# Design review: a minibinder against a bacterial COQ10 START domain protein

The target, a bacterial coenzyme Q-binding protein COQ10 START domain-containing protein or one domain of it: MKDHESQHWDDPLPGFRWPTAVTHRMATPSERVWEVISTPGNLEQFHPFCSKNPVNNWPGEDSRDEVHYLNGWILERRFCNWIEGAGYDLQIAENGGKSSFVSWRVAPETSDSSILRIAIYPYVLQDIPSVVRWIPHLLRVHPMLKKYLVSVLRGFEWFVIRGEKVPRNQFGRHPWFSE

The starting design, a 67-residue minibinder: SRPRRRARRYRRRAKNGVEADAVLLYLRYVDNDDLSDEQVDRILDGAVLYVRYLRARGMTVEDFFRR

Structure prediction before any mutation:
């Protein structure tokens, strides 16, 4: 379990560093978690900051979709590593903008429970020298991304437990994504 | 809180604008009341280095976080 979380399967493209990752236990089998995240348009069901999730190409390693955030931001997701039943990797960027790298992973815990992990490698830290990078990461980027990921994972839990679309901002607003 | 009081003492003793800006960074963005004195000092020392980095590029603390 701990080696599973240690980055053995978390292989970002060159240049992506300093991840923020959140792991959340789901009271549902891993097959159900995979079914949800591998369905086109899935973010509309569980993502509390997503207004629309139009799909351009799906499924598989060449998948592309868009996340329309509550504040009007539109980011494109370009998938690049699709591991059937276990997760996928993607780059996310606004049109013409720099890409962040995102990794989704699903692992079974018991026959009736599973673990969902999301890791983000943000573009905003790419140009900062490593000797000082830990400061903006610690002070702003990591806490903001952690708040975001916690809300997304809580939305996922809400959806798989209740079977209902998560309400917008269910777990609070986010300065970067819903304001 | 105890960590925020320590950061304020650092500000009162600040000898230059870089140190003052490092404390403003701390007070604005750090919200952990369980930090030890050593951890606070480490963060402030790192913040000094980061403020110097920003100033070398003609940037302020606000310029970084607008992106």
């Amino acid at each position: 379990m701990k080696d599973h979380e240690s980055q053995h399967w978390d292989d970002p493209l060159p240049g992506f560093r300093w991840p923020t990752a959140v792991t959340h236990r789901m009271a549902t089998p891993s097959e159900r978690v995979w079914e949800v995240i591998s369905t086109p348009g899935n973010l509309e069901q569980f993502h509390p900051f997503c207004s629309k999730n139009p799909v351009n190409n799906w499924p598989g390693e060449d998948s592309r979709d868009e996340v329309h955030y509550l504040n009007g931001w539109i980011l494109e997701r370009r998938f690049c590593n699709w591991i059937e039943g276990a997760g996928y990797d993607l780059q996310i960027a606004e049109n013409g903008g720099k890409s962040s790298f995102v990794s989704w992973r699903v692992a079974p815990e018991t026959s009736d429970s599973s673990i969902l992990r999301i890791a983000i490698y943000p573009y905003v830290l790419q140009d900062i020298p490593s000797v000082v990078r830990w400061i903006p990461h610690l002070l702003r980027v990591h806490p903001m991304l952690k708040k975001y990921l916690v809300s997304v994972l809580r939305g996922f839990e809400w959806f798989v437990i209740r079977g209902e679309k998560v309400p917008r901002n269910q777990f609070g607003r986010h300065p970067w994504f819903s304001e | 809180s105890r960590p925020r009081r320590r950061a304020r003492r650092y500000r009162r003793r600040a000898k230059n604008g870089v140190e003052a800006d490092a404390v403003l960074l701390y007070l604005r963005y750090v919200d952990n009341d369980d930090l030890s004195d050593e951890q606070v000092d480490r963060i402030l020392d790192g913040a000094v280095l980061y403020v110097r980095y920003l100033r070398a590029r003609g940037m302020t603390v606000e310029d970084f976080f607008r992106r």

The starting site was a mostly hydrophobic patch, from target loop residues I128, P129 and V132 to helical I135, P136, L138, L139 and R140. The binder met it with L25 and Y29 on helix 2, I43, Y50 and Y53 on helix 3, and F64 and F65 on helix 4. Throughout, residues numbered above 120 are the target's and the rest are the binder's.

All structures and outcomes here were computed, and experiments might show otherwise. Each mutant was compared with the baseline, the best design up to that point.

## 1. Y53D, R57I, F64M and F65Y

This mutant was disfavored by the calculation. Y53 had rested on P129 and V132, F64 on I128 and P136, and F65 on R140, while R57 had no stable contact. The mutant could not be placed reliably on the target. Replacing an aromatic ring with a charge beside nonpolar residues may have been costly, but the edits were not separated.

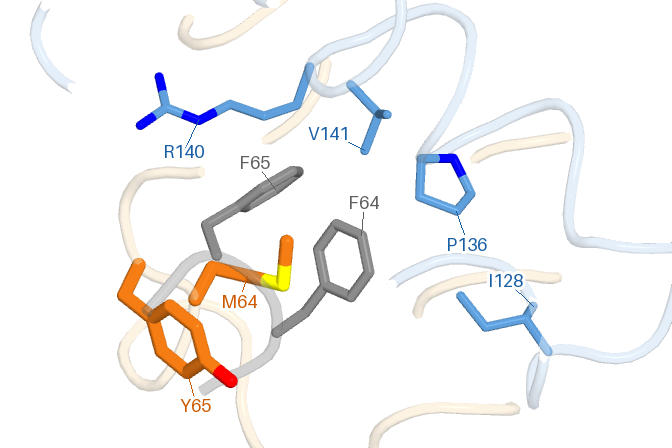
F64M and F65Y overlaid on the earlier pose near I128, P136, R140 and V141, with old side chains gray, new ones orange and target residues blue. Here and below, any dashes link polar atoms that lie close in one sampled model; only those that persist from model to model count as bonds in the text.

## 2. F64I

With F64I alone, the modelled interaction got weaker. The helix 4 phenylalanine had lain against I128 and P136, and isoleucine left the binding pose uncertain. Both are hydrophobic, so this design may have depended on the ring's reach or shape.

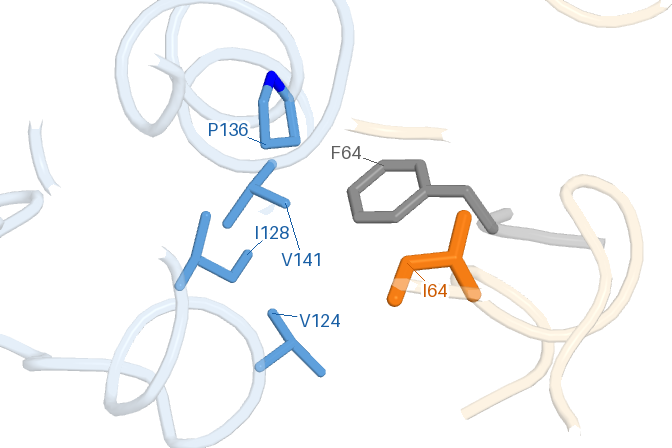
F64I with target residues V124, I128, P136 and V141.

## 3. F65E

F65E was predicted to be harmful. F65 had packed against R140, and although glutamate could in principle form a salt bridge with arginine, no dependable pose emerged. The ring's broad surface was probably worth more than an opposite charge.

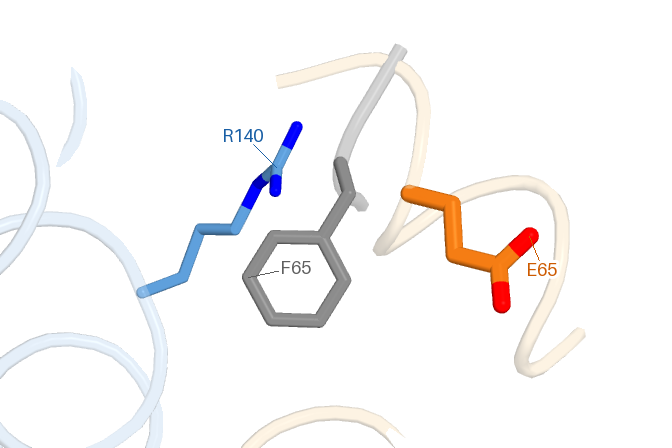
F65E overlaid on the earlier pose beside target R140.

## 4. E62D

E62D came out ahead in the prediction and became the baseline. This helix 4 edit kept the negative charge and shortened the side chain by one carbon. Neither residue held a steady contact with the target, so the contacts did not explain the gain.

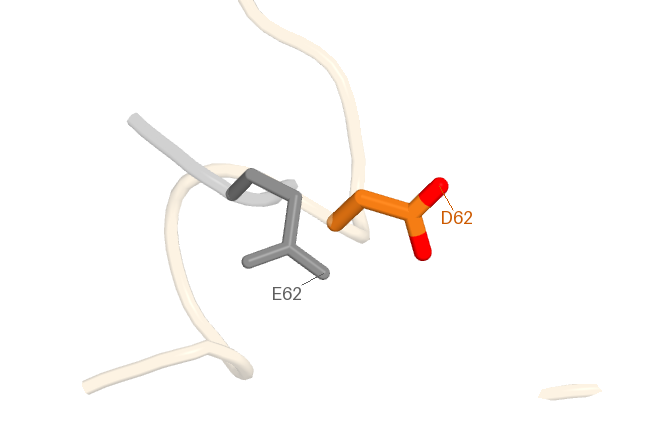
E62D, with no target residue close enough to draw.

## 5. R28E

R28E was strongly disfavored by the calculation. R28, on helix 2, had no lasting target contact, yet reversing its charge left no trustworthy pose. An effect on the binder's fold or charge balance was possible, though the contacts gave no answer.

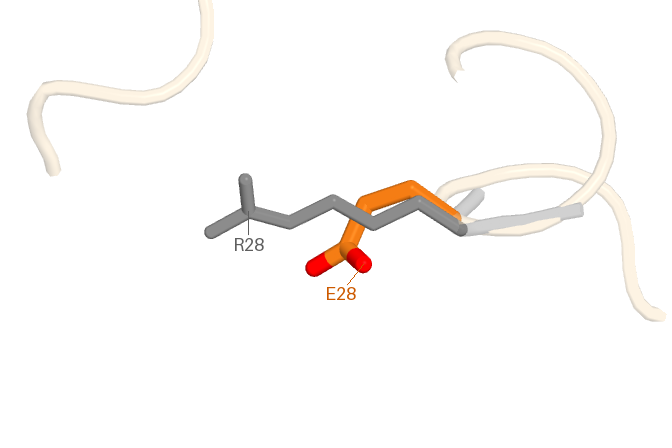
R28E overlaid on the earlier pose, with no target residue near enough to show.

## 6. F64V

The modelled interaction became much weaker with F64V. In this baseline F64 lay against P136 and R140, and with valine the binder had no well-defined placement. As with isoleucine, a smaller, branched side chain apparently could not replace the ring in these surroundings.

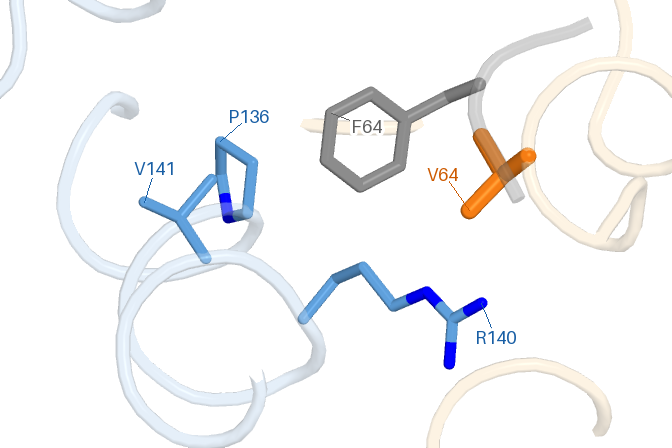
F64V overlaid on the earlier pose near target P136, R140 and V141.

## 7. Y50D

Y50D fell far behind in the prediction. From helix 3, Y50 had covered V132, I135 and P136 in the middle of the patch, and the mutant had no reliable pose. Aspartate offers little nonpolar surface and is costly to bury, which likely made it a poor partner for these residues.

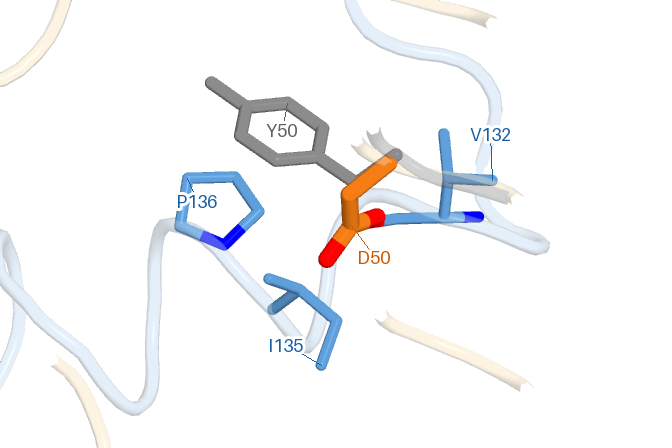
Y50D overlaid on the earlier pose against target V132, I135 and P136.

## 8. A47L

A47L was predicted to be very harmful. A47, on helix 3, had only grazed I135, and leucine left the complex without a credible arrangement. Extra hydrophobic bulk can fill a gap, but here there was probably too little room.

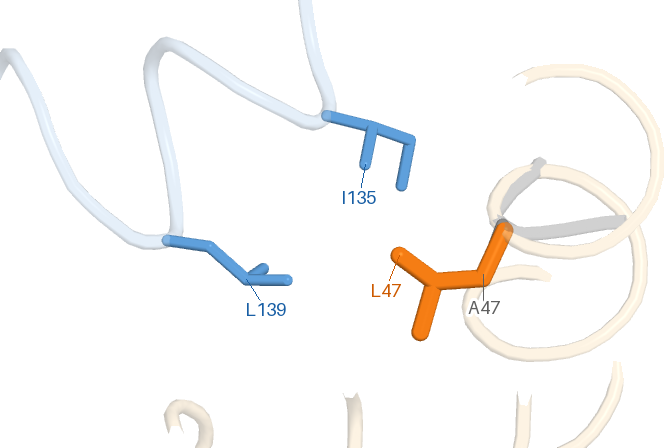
A47L overlaid on the earlier pose near target I135 and L139.

## 9. R11L, A47M, Y50F and Y53W

The calculation strongly disfavored this combination. R11, on helix 1, had made no steady contact. A47 had brushed I135, Y50 had covered V132, I135 and P136, and Y53 had met P129 and V132. No reliable pose remained. Methionine may have crowded position 47 as leucine seemed to, but no single edit could be blamed.

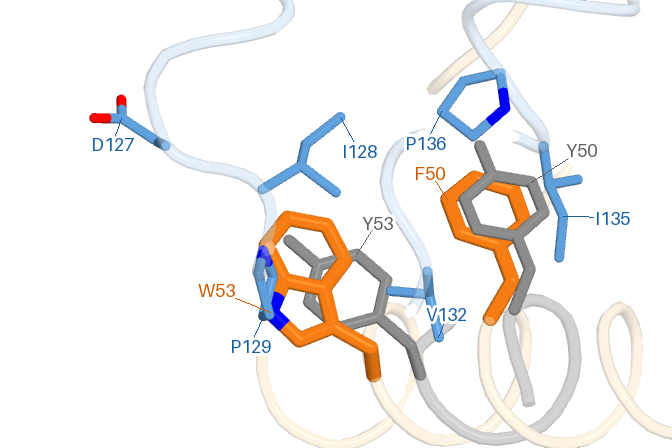
Y53W and Y50F with target D127, I128, P129, V132, I135 and P136.

## 10. Y29F

Y29F came out behind in the prediction. Phenylalanine sat against L139 and R140 from helix 2, just as tyrosine had, so the contacts did not account for the loss. The missing hydroxyl may have suited the polar surroundings of R140 or supported the binder's own structure.

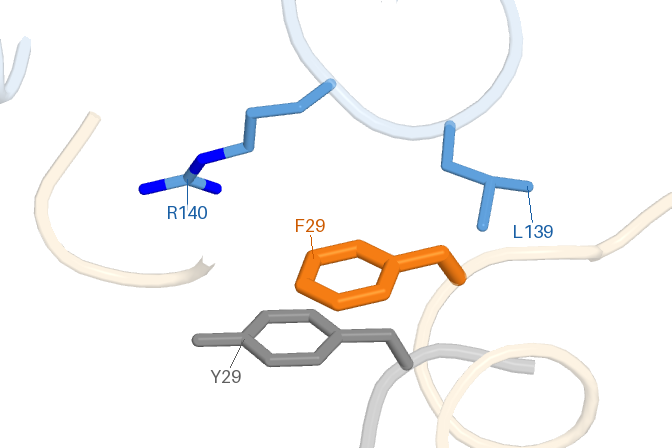
Y29F beside target L139 and R140.

## 11. A47S, L49E, Y50F and Y53W

These helix 3 edits strengthened the modelled interaction, and all were carried forward. S47 lightly touched L139 as well as I135, and E49 skimmed V132 as leucine had. F50 kept I135 and P136 but left V132, while the larger ring of W53 lay on I128 and P129 instead of P129 and V132.

Y50F and Y53W had also been in mutant 9, so the opposite outcomes arose from the accompanying edits. A small residue at 47 was a plausible reason, although positions 11 and 49 differed too. No edit could take the credit alone.

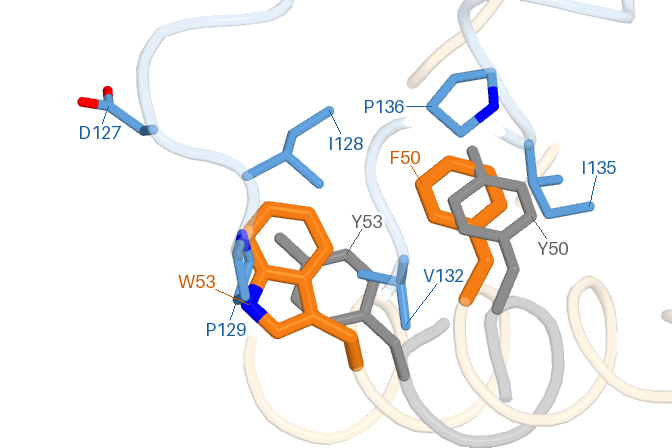
Y50F and Y53W with target D127, I128, P129, V132, I135 and P136.

## 12. F64V

On the new baseline, F64V was favored by the calculation and was kept. Valine held the contacts with I128 and P136 that phenylalanine had made in this design. In addition, W53 gained V132 and F65 gained L139.

The same edit had been strongly disfavored in mutant 6, before helix 3 changed. With W53 now also on I128, a smaller residue at 64 may have let its neighbors settle closer. The preferred size evidently depended on the surrounding side chains.

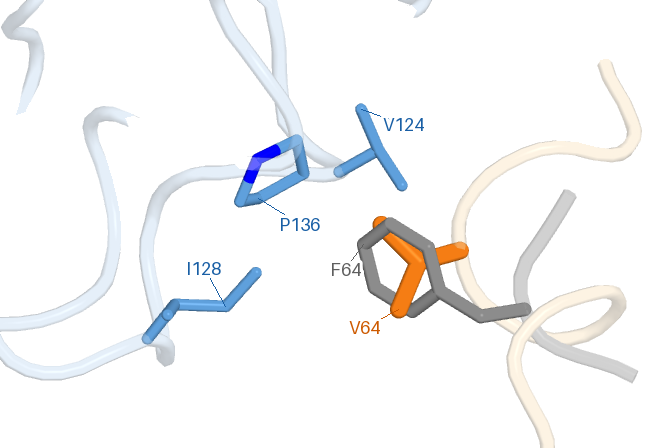
F64V with target V124, I128 and P136.

## 13. R57N

R57N was predicted to be helpful and joined the baseline. Neither the long, charged arginine nor the short, neutral asparagine engaged the target steadily from this helix 3 position. Elsewhere, R42 came to rest on W134 and W53 lost V132. Any benefit was presumably indirect.

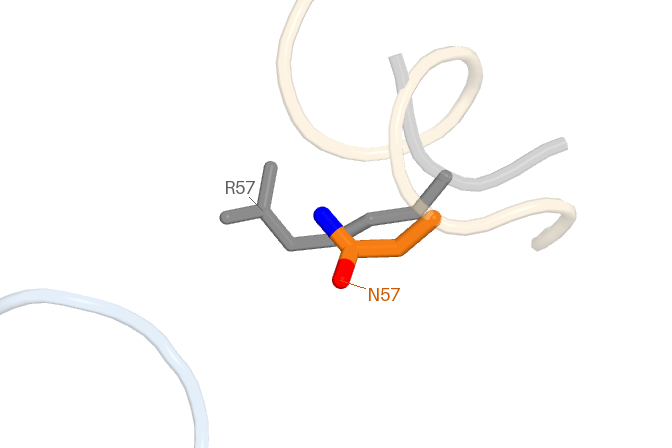
R57N, with no target residue within drawing range.

## 14. Y29W, I43A, S47W and R67D

This mutant came out far behind in the prediction. Y29 had lain on L139 and R140, I43 on W134 and L138, and S47 lightly on I135 and L139. R67, in the tail, had made a backbone hydrogen bond to R140. The mutant had no dependable pose. Tryptophan at 47 fitted the pattern of crowding, but a larger ring at 29, lost bulk at 43 or the reversed charge at 67 could also have contributed.

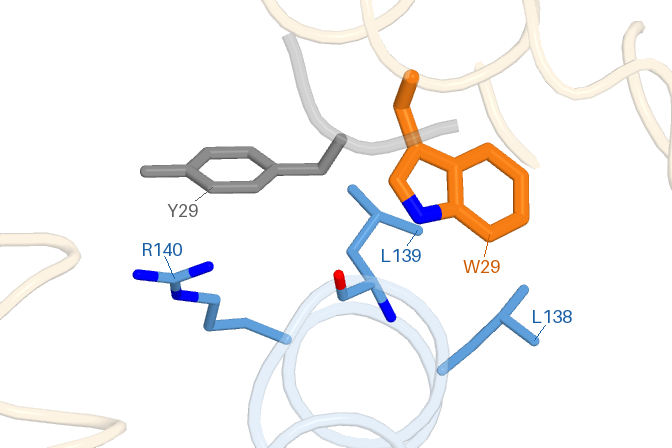
Y29W overlaid on the earlier pose near target L138, L139 and R140.

## 15. Y10R

Y10R made the modelled interaction much weaker. Neither residue had a stable target contact, which left the loss unexplained at the interface. Helix 1 was already rich in arginine, so exchanging a ring for another positive charge may have unsettled the binder itself.

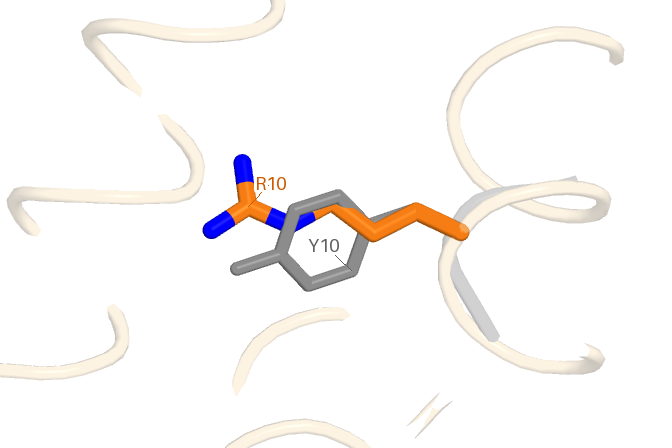
Y10R, with the old binder overlaid on the new pose and no target residue close enough to draw.

## 16. D21E

D21E was predicted to be harmless but no real improvement, and the baseline stayed. Neither acidic residue contacted the target steadily from helix 2. R42 lost W134, R66 stopped packing on W176, and R67 lost its backbone hydrogen bond to R140. The nearly unchanged outcome suggested that these contacts were secondary.

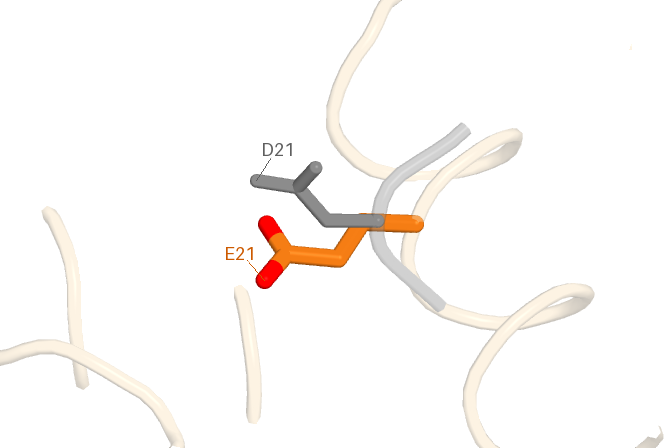
D21E, with no target residue near enough to show.

## The final design and what the predictions favor

The best design was mutant 13, carrying A47S, L49E, Y50F, Y53W, R57N, E62D and F64V: SRPRRRARRYRRRAKNGVEADAVLLYLRYVDNDDLSDEQVDRILDGSVEFVRWLRANGMTVDDVFRR

It came out far ahead of the start in the prediction, with a confidently modelled interface.

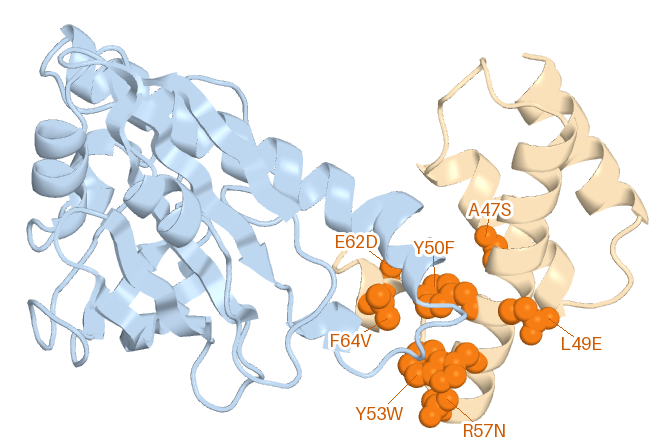
The final complex, with the target pale blue, the binder pale orange and the side chains that differ from the start as orange spheres.

The predictions favored nonpolar cover across the target's patch. Binder F50 lay on I135 and P136, W53 on I128 and P129, and V64 on I128 and P136. L25, Y29 and V30 gathered on L139, with Y29 also on R140, while I43 covered W134 and L138. F65 spanned P136, L139 and R140. At the edge, R42 met W134, R66 hydrogen-bonded to Y123 and packed on V124 and W176, and backbone hydrogen bonds linked F65 and R66 to W176 and R67 to R140.

The favored designs had aromatic rings at 50, 53 and 65, tyrosine rather than phenylalanine at 29, and a small residue at 47. Position 64 called for phenylalanine with the original helix 3 and valine with the edited one. The calculation argued against acidic residues at 50 or 65, bulk at 47, and the edits R28E and Y10R, which were predicted to be very harmful even though neither position had held a steady contact with the target.